How can an antibody grip a site that is part charged loop and part helix? The IS66 family insertion sequence element accessory protein TnpA, from Thiolapillus sp., presents acidic groups, which are costly to pull out of water without a partner, alongside nonpolar side chains, which favor burial. All structures and binding outcomes here are computed predictions, not measurements.

Target sequence: MDMSDATEGAPFWQLHIAAWQQSGLTQKAYCEQQELRYSTFGYWVRKLRRAAEPATEKKGRALCR

Starting antibody Fv: VH: EVQLVESGGGLVQPGGSLRLSCAASGFISDNEEDHWVRQAPGKGLEWVASISFRDGRTSYADSVKGRFTISADTSKNTAYLQMNSLRAEDTAVYYCARFTRLSAEMSPYGERERDYWGQGTLVTVSS VL: DIQMTQSPSSLSASVGDRVTITCRASQSIRFRLAWYQQKPGKAPKLLIYSSFVLESGVPSRFSGSRSGTDFTLTISSLQPEDFATYYCQQLKRYPATFGQGTKVEIK

Structure prediction before any mutation:
Amino acid sequence: MDMSDATEGAPFWQLHIAAWQQSGLTQKAYCEQQELRYSTFGYWVRKLRRAAEPATEKKGRALCR
Amino acid sequence: EVQLVESGGGLVQPGGSLRLSCAASGFISDNEEDHWVRQAPGKGLEWVASISFRDGRTSYADSVKGRFTISADTSKNTAYLQMNSLRAEDTAVYYCARFTRLSAEMSPYGERERDYWGQGTLVTVSS
Amino acid sequence: DIQMTQSPSSLSASVGDRVTITCRASQSIRFRLAWYQQKPGKAPKLLIYSSFVLESGVPSRFSGSRSGTDFTLTISSLQPEDFATYYCQQLKRYPATFGQGTKVEIK
């Protein structure tokens, strides 16, 4: 019986994303090599990039409408 | 800070029973599991049993199945290990550990997974 | 059940040495491996989880790596407080088995 799939936190994904950037592989190839879910990897890449965006940029786009 | 305190160890004859407790001093989330790990004198670590606080699911090592029963009282932040039909090879220090797992709803910066261990309680099974 | 084969069972080393300890899983456990340090009379202490993520407060001289089912704990420059026994544990399937341990002794 498998233990529950605990979701790994940001430190885990940050380390993998850095390693992927150094590897020269596509995200898909990196995930295959490391036995990671491709969709989850992509989600974390986007999530961590969006979390680093300044809040004023997001509001500025909306307000200029 | 969470502290785990095991209790209930002692000297017992073969065939006897003991009940171990593992009480947490801090808040427990339902993402935690209680694990029991034992270490016979001079030997390595052996995983014994676990219980999920989320759904009460239990698992046991083959060496203890049918003899040991793990349970939890989440309202008291406490897990119990009922040990029946004890044998000499059950002699060990019994540690409880709590493994906290983070959910997919973690913040972008995340929180590290934390494990807590008690200091152990000695169980001696001897004639 | 998943067997964790840990090697070596013991080693002697001097302060400043680079120390490498390995665990091999009998089947895939992905990244679900933890490393522990244990000193005599004390409970195990988590060093590394998820194969390579350092637990809070653990010195950076400790590192973990994975190649397939082979896992490595490395201490880049051994310190006096690092003389202890080290264990790996797989956390993929019940029972959550441990390796047999590696005792690191002063040379």

Binder residues are marked HC (heavy chain) or LC (light chain), and unmarked residues are the target's. Numbering is sequential along each chain. Each mutant is made from the running best and compared with it.

Problem: What is the predicted effect of LC V53L + LC R93H + LC A96Y on binding?

Solution: Negative. Neither the starting design nor this mutant, altered in CDR-L2 and CDR-L3, settles into a reliable pose, so contacts cannot explain the loss. The start remains the running best.

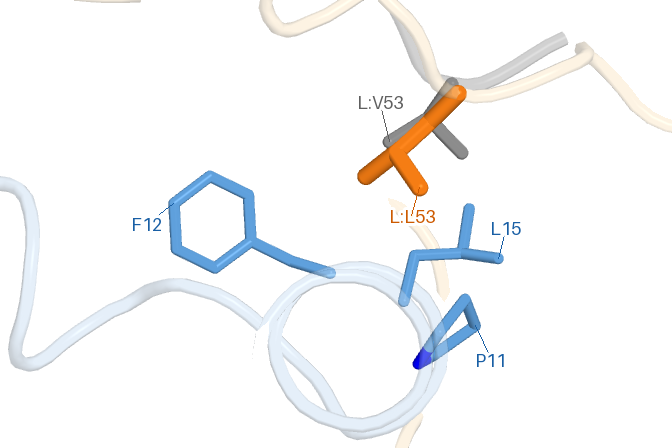
LC V53L is shown with target Pro11, Phe12 and Leu15, with the old side chain gray, the new one orange and target residues blue. These views use one predicted model apiece and draw its polar contacts as dashes; the text goes by what most predictions agree on, which may be fewer bonds.

Problem: Hypothetically, would LC R32K + LC F52I make binding worse or better?

Solution: Far better, by prediction. A credible pose appears: LC Lys32 in CDR-L1 forms a salt bridge with target Asp5, and LC Ile52 in CDR-L2 rests against helical Phe12, Leu15 and His16. Isoleucine may fit the helix better than a broad ring, though neither swap is tested alone. This becomes the running best.

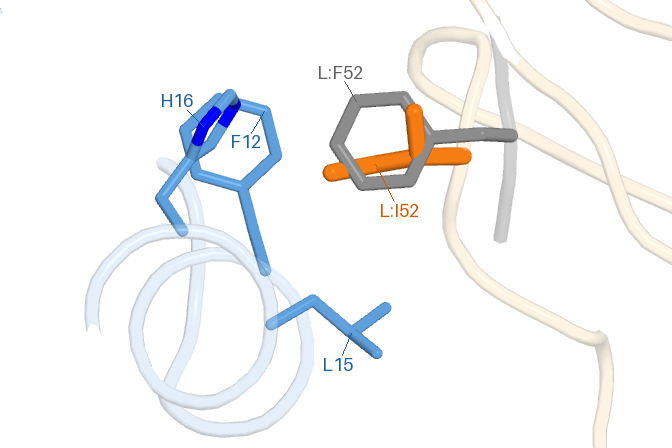
LC F52I is shown with target Phe12, Leu15 and His16.

Problem: Is LC K92P + LC Y94L predicted to strengthen or weaken binding?

Solution: Predicted to weaken it. In CDR-L3, LC Lys92 pairs with target Asp2, LC Tyr94 lies along Met1 to Met3, and their backbones hydrogen-bond to those of Met3 and Met1, respectively. Neither replacement holds a lasting contact, perhaps partly because proline lacks both charge and a backbone NH. The pose shifts, and new CDR-L1 salt bridges to Asp5 and Glu8 apparently cannot compensate.

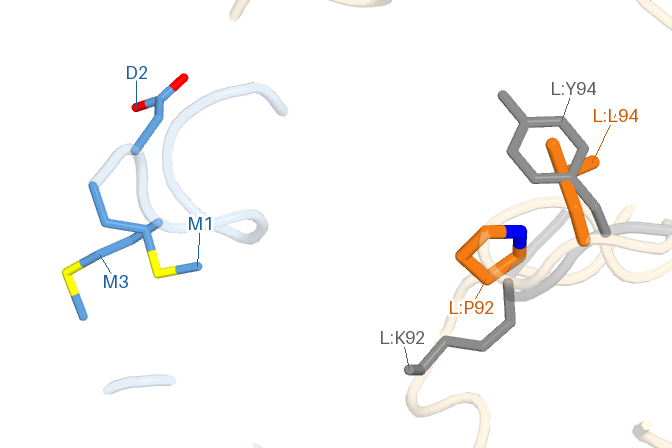
LC K92P + LC Y94L is shown with target Met1, Asp2 and Met3.

Problem: Is predicted binding lower or higher after HC A104E + HC P108Y + LC S28N?

Solution: Neither; essentially the same. In CDR-H3, HC Ala104 contacts target Thr7 and Trp44, whereas glutamate only grazes Thr7. HC Tyr108 trades proline's packing against Lys47 for packing against Tyr43 and a backbone hydrogen bond to Lys47. LC Asn28 turns a faint Glu35 contact into a hydrogen bond. Gains and losses may cancel, and the swaps are not kept.

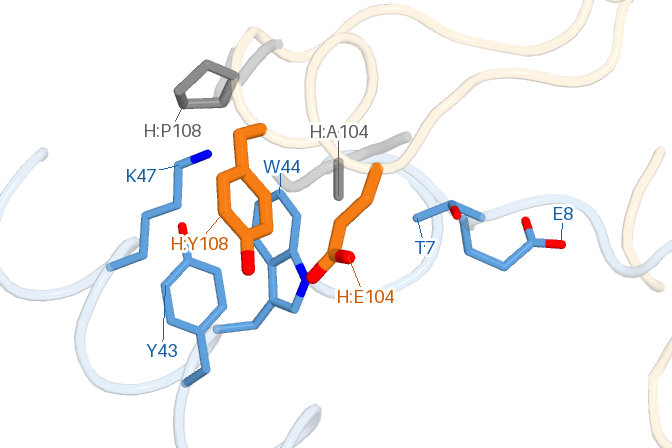
HC A104E + HC P108Y is shown with target Thr7, Tyr43, Trp44 and Lys47.

Problem: What is the predicted effect of HC R101V + LC R30N + LC F31L on binding?

Solution: Strongly negative. In the running best, HC Arg101 touches target Ala6, LC Arg30 hydrogen-bonds to the Glu35 backbone, and LC Phe31 sits against Glu8, Phe12 and Leu36. The mutant has no reliable pose. Losing the aromatic ring is a plausible cause, but it is not isolated.

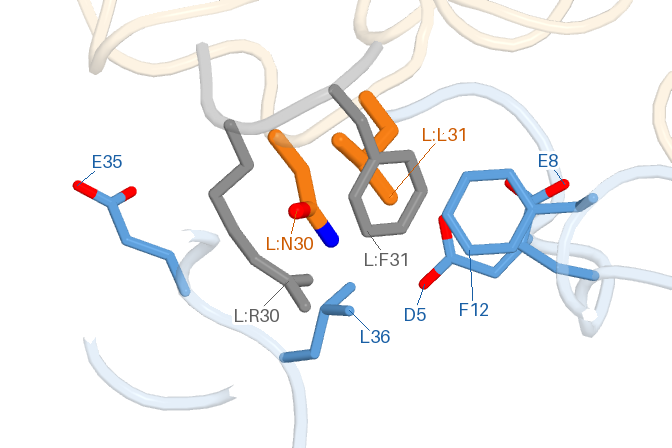
LC R30N + LC F31L is shown with target Glu8, Phe12, Glu35 and Leu36.

Problem: Hypothetically, would HC Y109P + LC I52A + LC K92D make binding worse or better?

Solution: Worse, in the model. LC Ala52 reaches target Leu15 but no longer Phe12 or His16. LC Asp92 keeps the backbone bond to Met3 but puts a negative charge beside Asp2, probably turning attraction into repulsion. HC Pro109 loses tyrosine's contact with Ala51, and LC Arg30 loses its bond to Glu35.

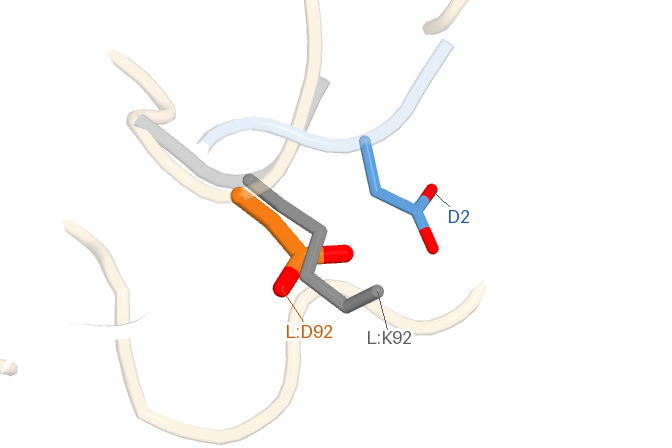
LC K92D is shown with target Asp2.

Problem: Is LC V53Y predicted to strengthen or weaken binding?

Solution: Predicted to weaken it greatly. LC Val53 nestles against target Pro11 and Phe12, and this swap alone leaves no dependable pose. The likely reason is that a compact side chain fits against the helix where a large ring cannot.

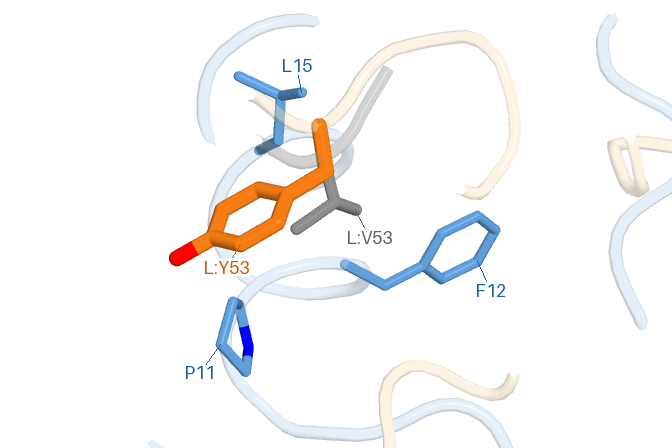
LC V53Y is shown with target Pro11, Phe12 and Leu15.

Problem: Is predicted binding lower or higher after HC P108W + LC F31R + LC S50F?

Solution: Much lower. Beforehand, LC Ser50 hydrogen-bonds to target Glu8 and touches Phe12, LC Phe31 covers Phe12 and Leu36, and HC Pro108 meets Lys47. The mutant cannot be placed with confidence. Bulk replacing serine's hydroxyl, or charge on a nonpolar patch, could each contribute.

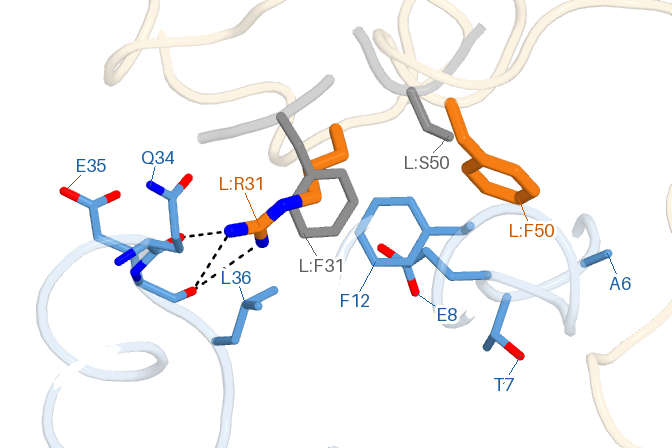
LC F31R + LC S50F is shown with target Glu8, Phe12 and Leu36.

Problem: What is the predicted effect of LC S50Y + LC L91V on binding?

Solution: Strongly negative. With no trustworthy pose, the contacts of LC Ser50 with target Glu8 and Phe12, and of LC Leu91 with Met3, can no longer be traced. Tyrosine retains a hydroxyl, but its ring may crowd the space serine occupies. The shorter valine could also matter.

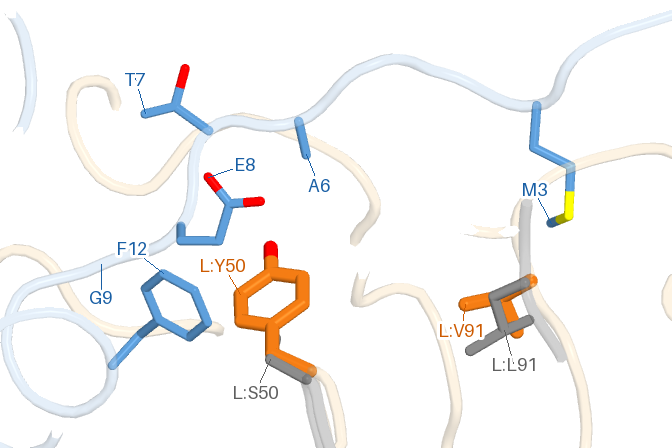
LC S50Y + LC L91V is shown with target Met3, Glu8 and Phe12.

Problem: Hypothetically, would LC R93K make binding worse or better?

Solution: Neither, by prediction. Like arginine, LC Lys93 lies against target Met1 and Asp2, but it lacks the salt bridge to Asp2. That bridge seems dispensable, perhaps because LC Lys92 also pairs with Asp2. Arginine stays.

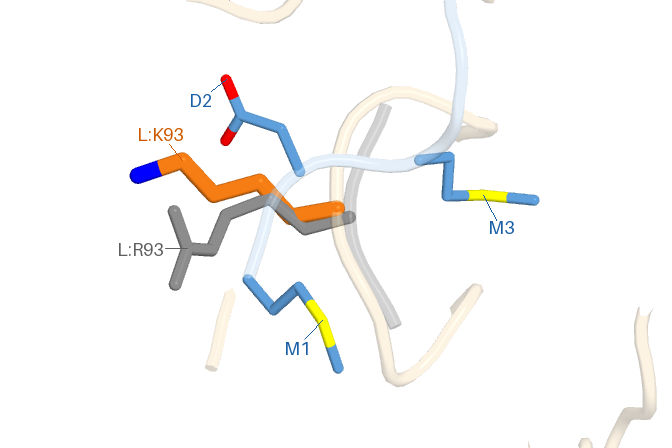
LC R93K is shown with target Met1, Asp2 and Met3.

Problem: Is LC S50K + LC V53F + LC R93V predicted to strengthen or weaken binding?

Solution: Predicted to weaken it sharply. No convincing pose remains. LC Ser50 and LC Val53 both touch target Phe12 and both grow larger, which fits the crowding inferred earlier. Valine also removes the charge that LC Arg93 offers Asp2, and the three effects cannot be separated.

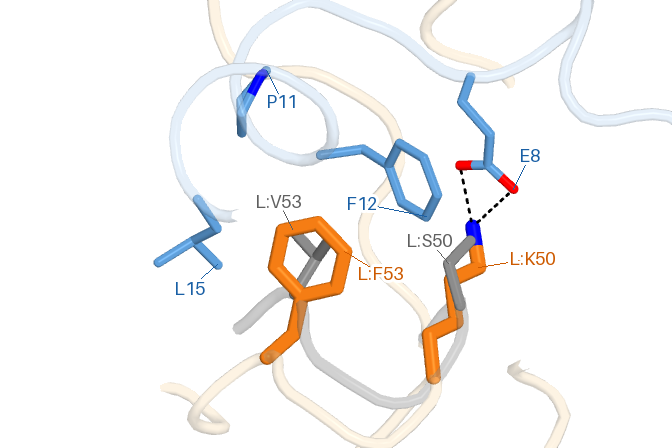
LC S50K + LC V53F is shown with target Glu8, Pro11, Phe12 and Leu15.

Problem: Is predicted binding lower or higher after HC E111G + LC F31Y + LC L91M?

Solution: Higher. LC Tyr31 keeps target Phe12 and Leu36, exchanges Glu8 for His16, and hydrogen-bonds to the side chain and backbone of Gln34. LC Met91 contacts Met3 as leucine does, now joined by LC Ala96, and LC Lys32 gains a salt bridge to Glu8. HC Gly111 brushes Ala6 and Thr7, replacing a glutamate with no stable partner. Tyrosine's new bonds may help, though no swap is isolated. All three enter the running best.

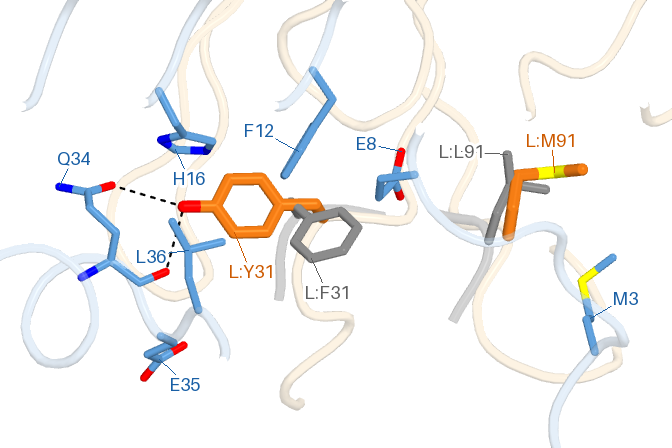
LC F31Y + LC L91M is shown with target Met3, Phe12, His16, Gln34 and Leu36.

Problem: What is the predicted effect of LC Y49I + LC A96P on binding?

Solution: Negative. Framework LC Tyr49 only skims target Pro11, and isoleucine loses that touch, while LC Pro96 keeps alanine's contact with Met3. The cost may be indirect: LC Tyr31 gives up His16 and its Gln34 bonds for Glu8, even as LC Arg30 regains the Glu35 backbone.

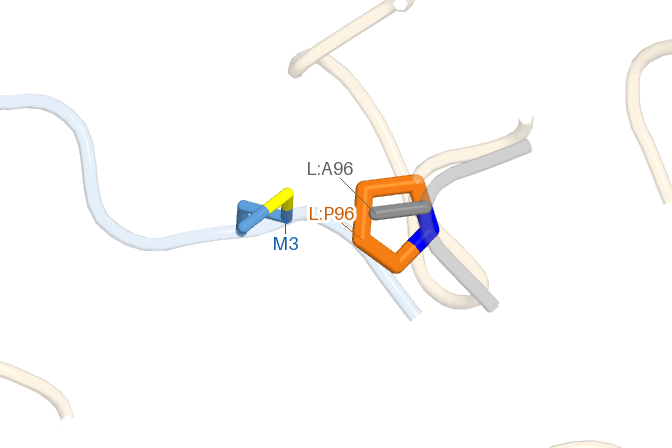
LC A96P is shown with target Met3.

Problem: Hypothetically, would LC Y31W make binding worse or better?

Solution: Better, in the model. LC Trp31 preserves contact with target Phe12, His16 and Leu36 and the hydrogen bond to the Gln34 backbone. Packing against Gln34 replaces the bond to its side chain. The larger indole probably covers more surface while still supplying a donor. This becomes the running best.

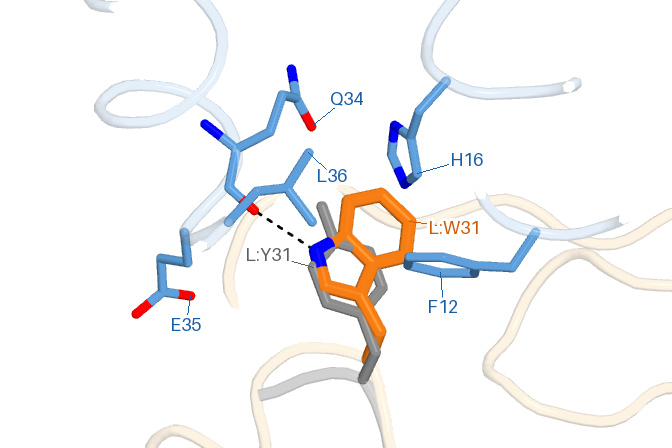
LC Y31W is shown with target Phe12, His16, Gln34 and Leu36.

Problem: Is HC E33T + HC R101G predicted to strengthen or weaken binding?

Solution: Neither; predicted binding stays about the same. HC Glu33 in CDR-H1 and HC Arg101 in CDR-H3 merely graze target Met3 and Ser4, with the arginine also near Ala6. These touches vanish, as does that of LC Tyr94 with Asp2, suggesting they contribute little. The running best stands.

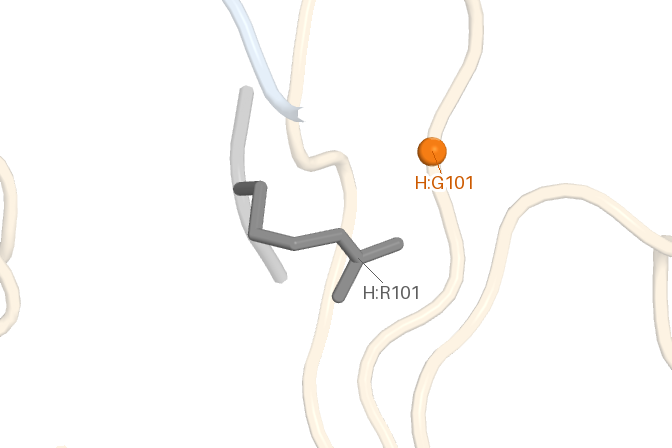
HC R101G is shown with the old binder laid onto the new pose and no target residue near enough to draw.

Problem: Is predicted binding lower or higher after HC E33T + HC S52R + LC M91D?

Solution: Neither; essentially the same. HC Thr33 again sheds faint contacts, HC position 52 engages the target with neither side chain, and LC Tyr94 again leaves Asp2. LC Asp91 still lies against Met3, so methionine seems unnecessary for that contact. None is kept.

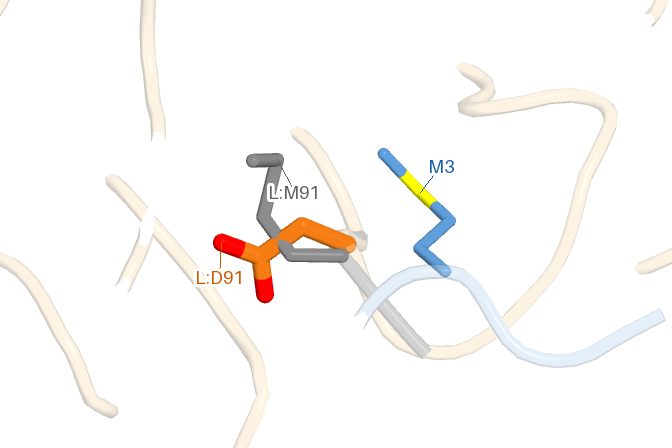
LC M91D is shown with target Met3.

Problem: What is the predicted effect of LC I52Y on binding?

Solution: Strongly negative. LC Tyr52 retains target Phe12 and His16 but loses Leu15. Meanwhile, LC Trp31 leaves His16 and Gln34 for Glu8. The added ring probably disturbs the way these two binder residues share the helix.

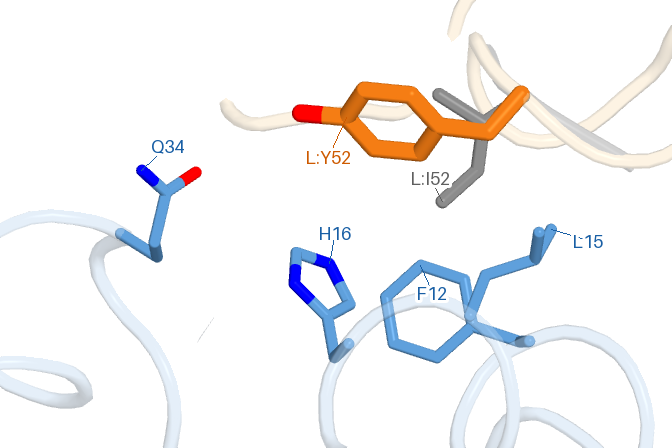
LC I52Y is shown with target Phe12, Leu15, His16 and Gln34.

Problem: Hypothetically, would HC A104T + LC K32Y make binding worse or better?

Solution: Far worse, by prediction. LC Lys32 hydrogen-bonds to the target Ala6 backbone and forms a salt bridge with Glu8, whereas uncharged tyrosine scarcely reaches either. HC Thr104 loses only alanine's marginal contact with Thr7, so removing lysine is the likelier cause.

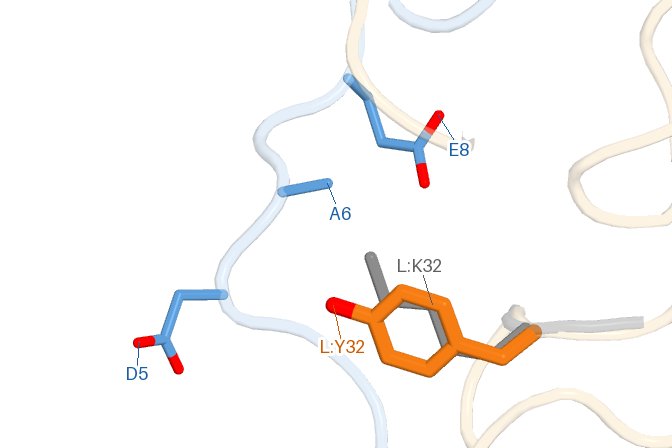
LC K32Y is shown with target Asp5, Ala6 and Glu8.

The overall best carries HC E111G + LC F31W + LC R32K + LC F52I + LC L91M. It is predicted to bind far better than the start, with moderate confidence in its modelled interface.

Final sequence: VH: EVQLVESGGGLVQPGGSLRLSCAASGFISDNEEDHWVRQAPGKGLEWVASISFRDGRTSYADSVKGRFTISADTSKNTAYLQMNSLRAEDTAVYYCARFTRLSAEMSPYGGRERDYWGQGTLVTVSS VL: DIQMTQSPSSLSASVGDRVTITCRASQSIRWKLAWYQQKPGKAPKLLIYSSIVLESGVPSRFSGSRSGTDFTLTISSLQPEDFATYYCQQMKRYPATFGQGTKVEIK

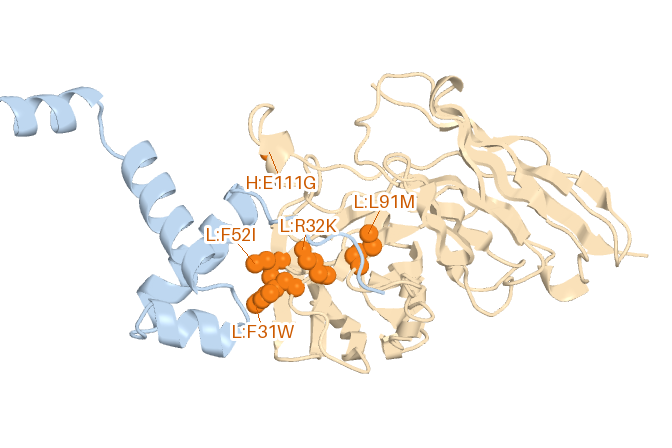
The whole final complex is shown with the target pale blue, the binder pale orange and side chains that differ from the start as orange spheres.

Against this target, the predictions favor an interface carried by the light chain. Around target Phe12, they favor a large aromatic with a hydrogen-bond donor at LC position 31, with tryptophan the best tried, alongside branched aliphatic LC Ile52 and LC Val53 and small LC Ser50.

For the acidic loops, they favor positive partners: LC Lys32 for Glu8 and LC Lys92 for Asp2. Framework LC Arg66 also pairs with Glu35, though it is never varied. LC Lys92 and LC Tyr94 hold the target's N-terminus backbone to backbone. LC position 91 tolerates aspartate, LC position 93 tolerates lysine, and several peripheral heavy-chain swaps make little difference.

The clearest thing to avoid is tyrosine at LC position 52 or 53. Combined swaps also argue, less directly, against enlarging LC Ser50, shrinking LC Ile52, removing the ring at LC position 31 or the charge at LC position 32, and placing proline or aspartate at LC position 92.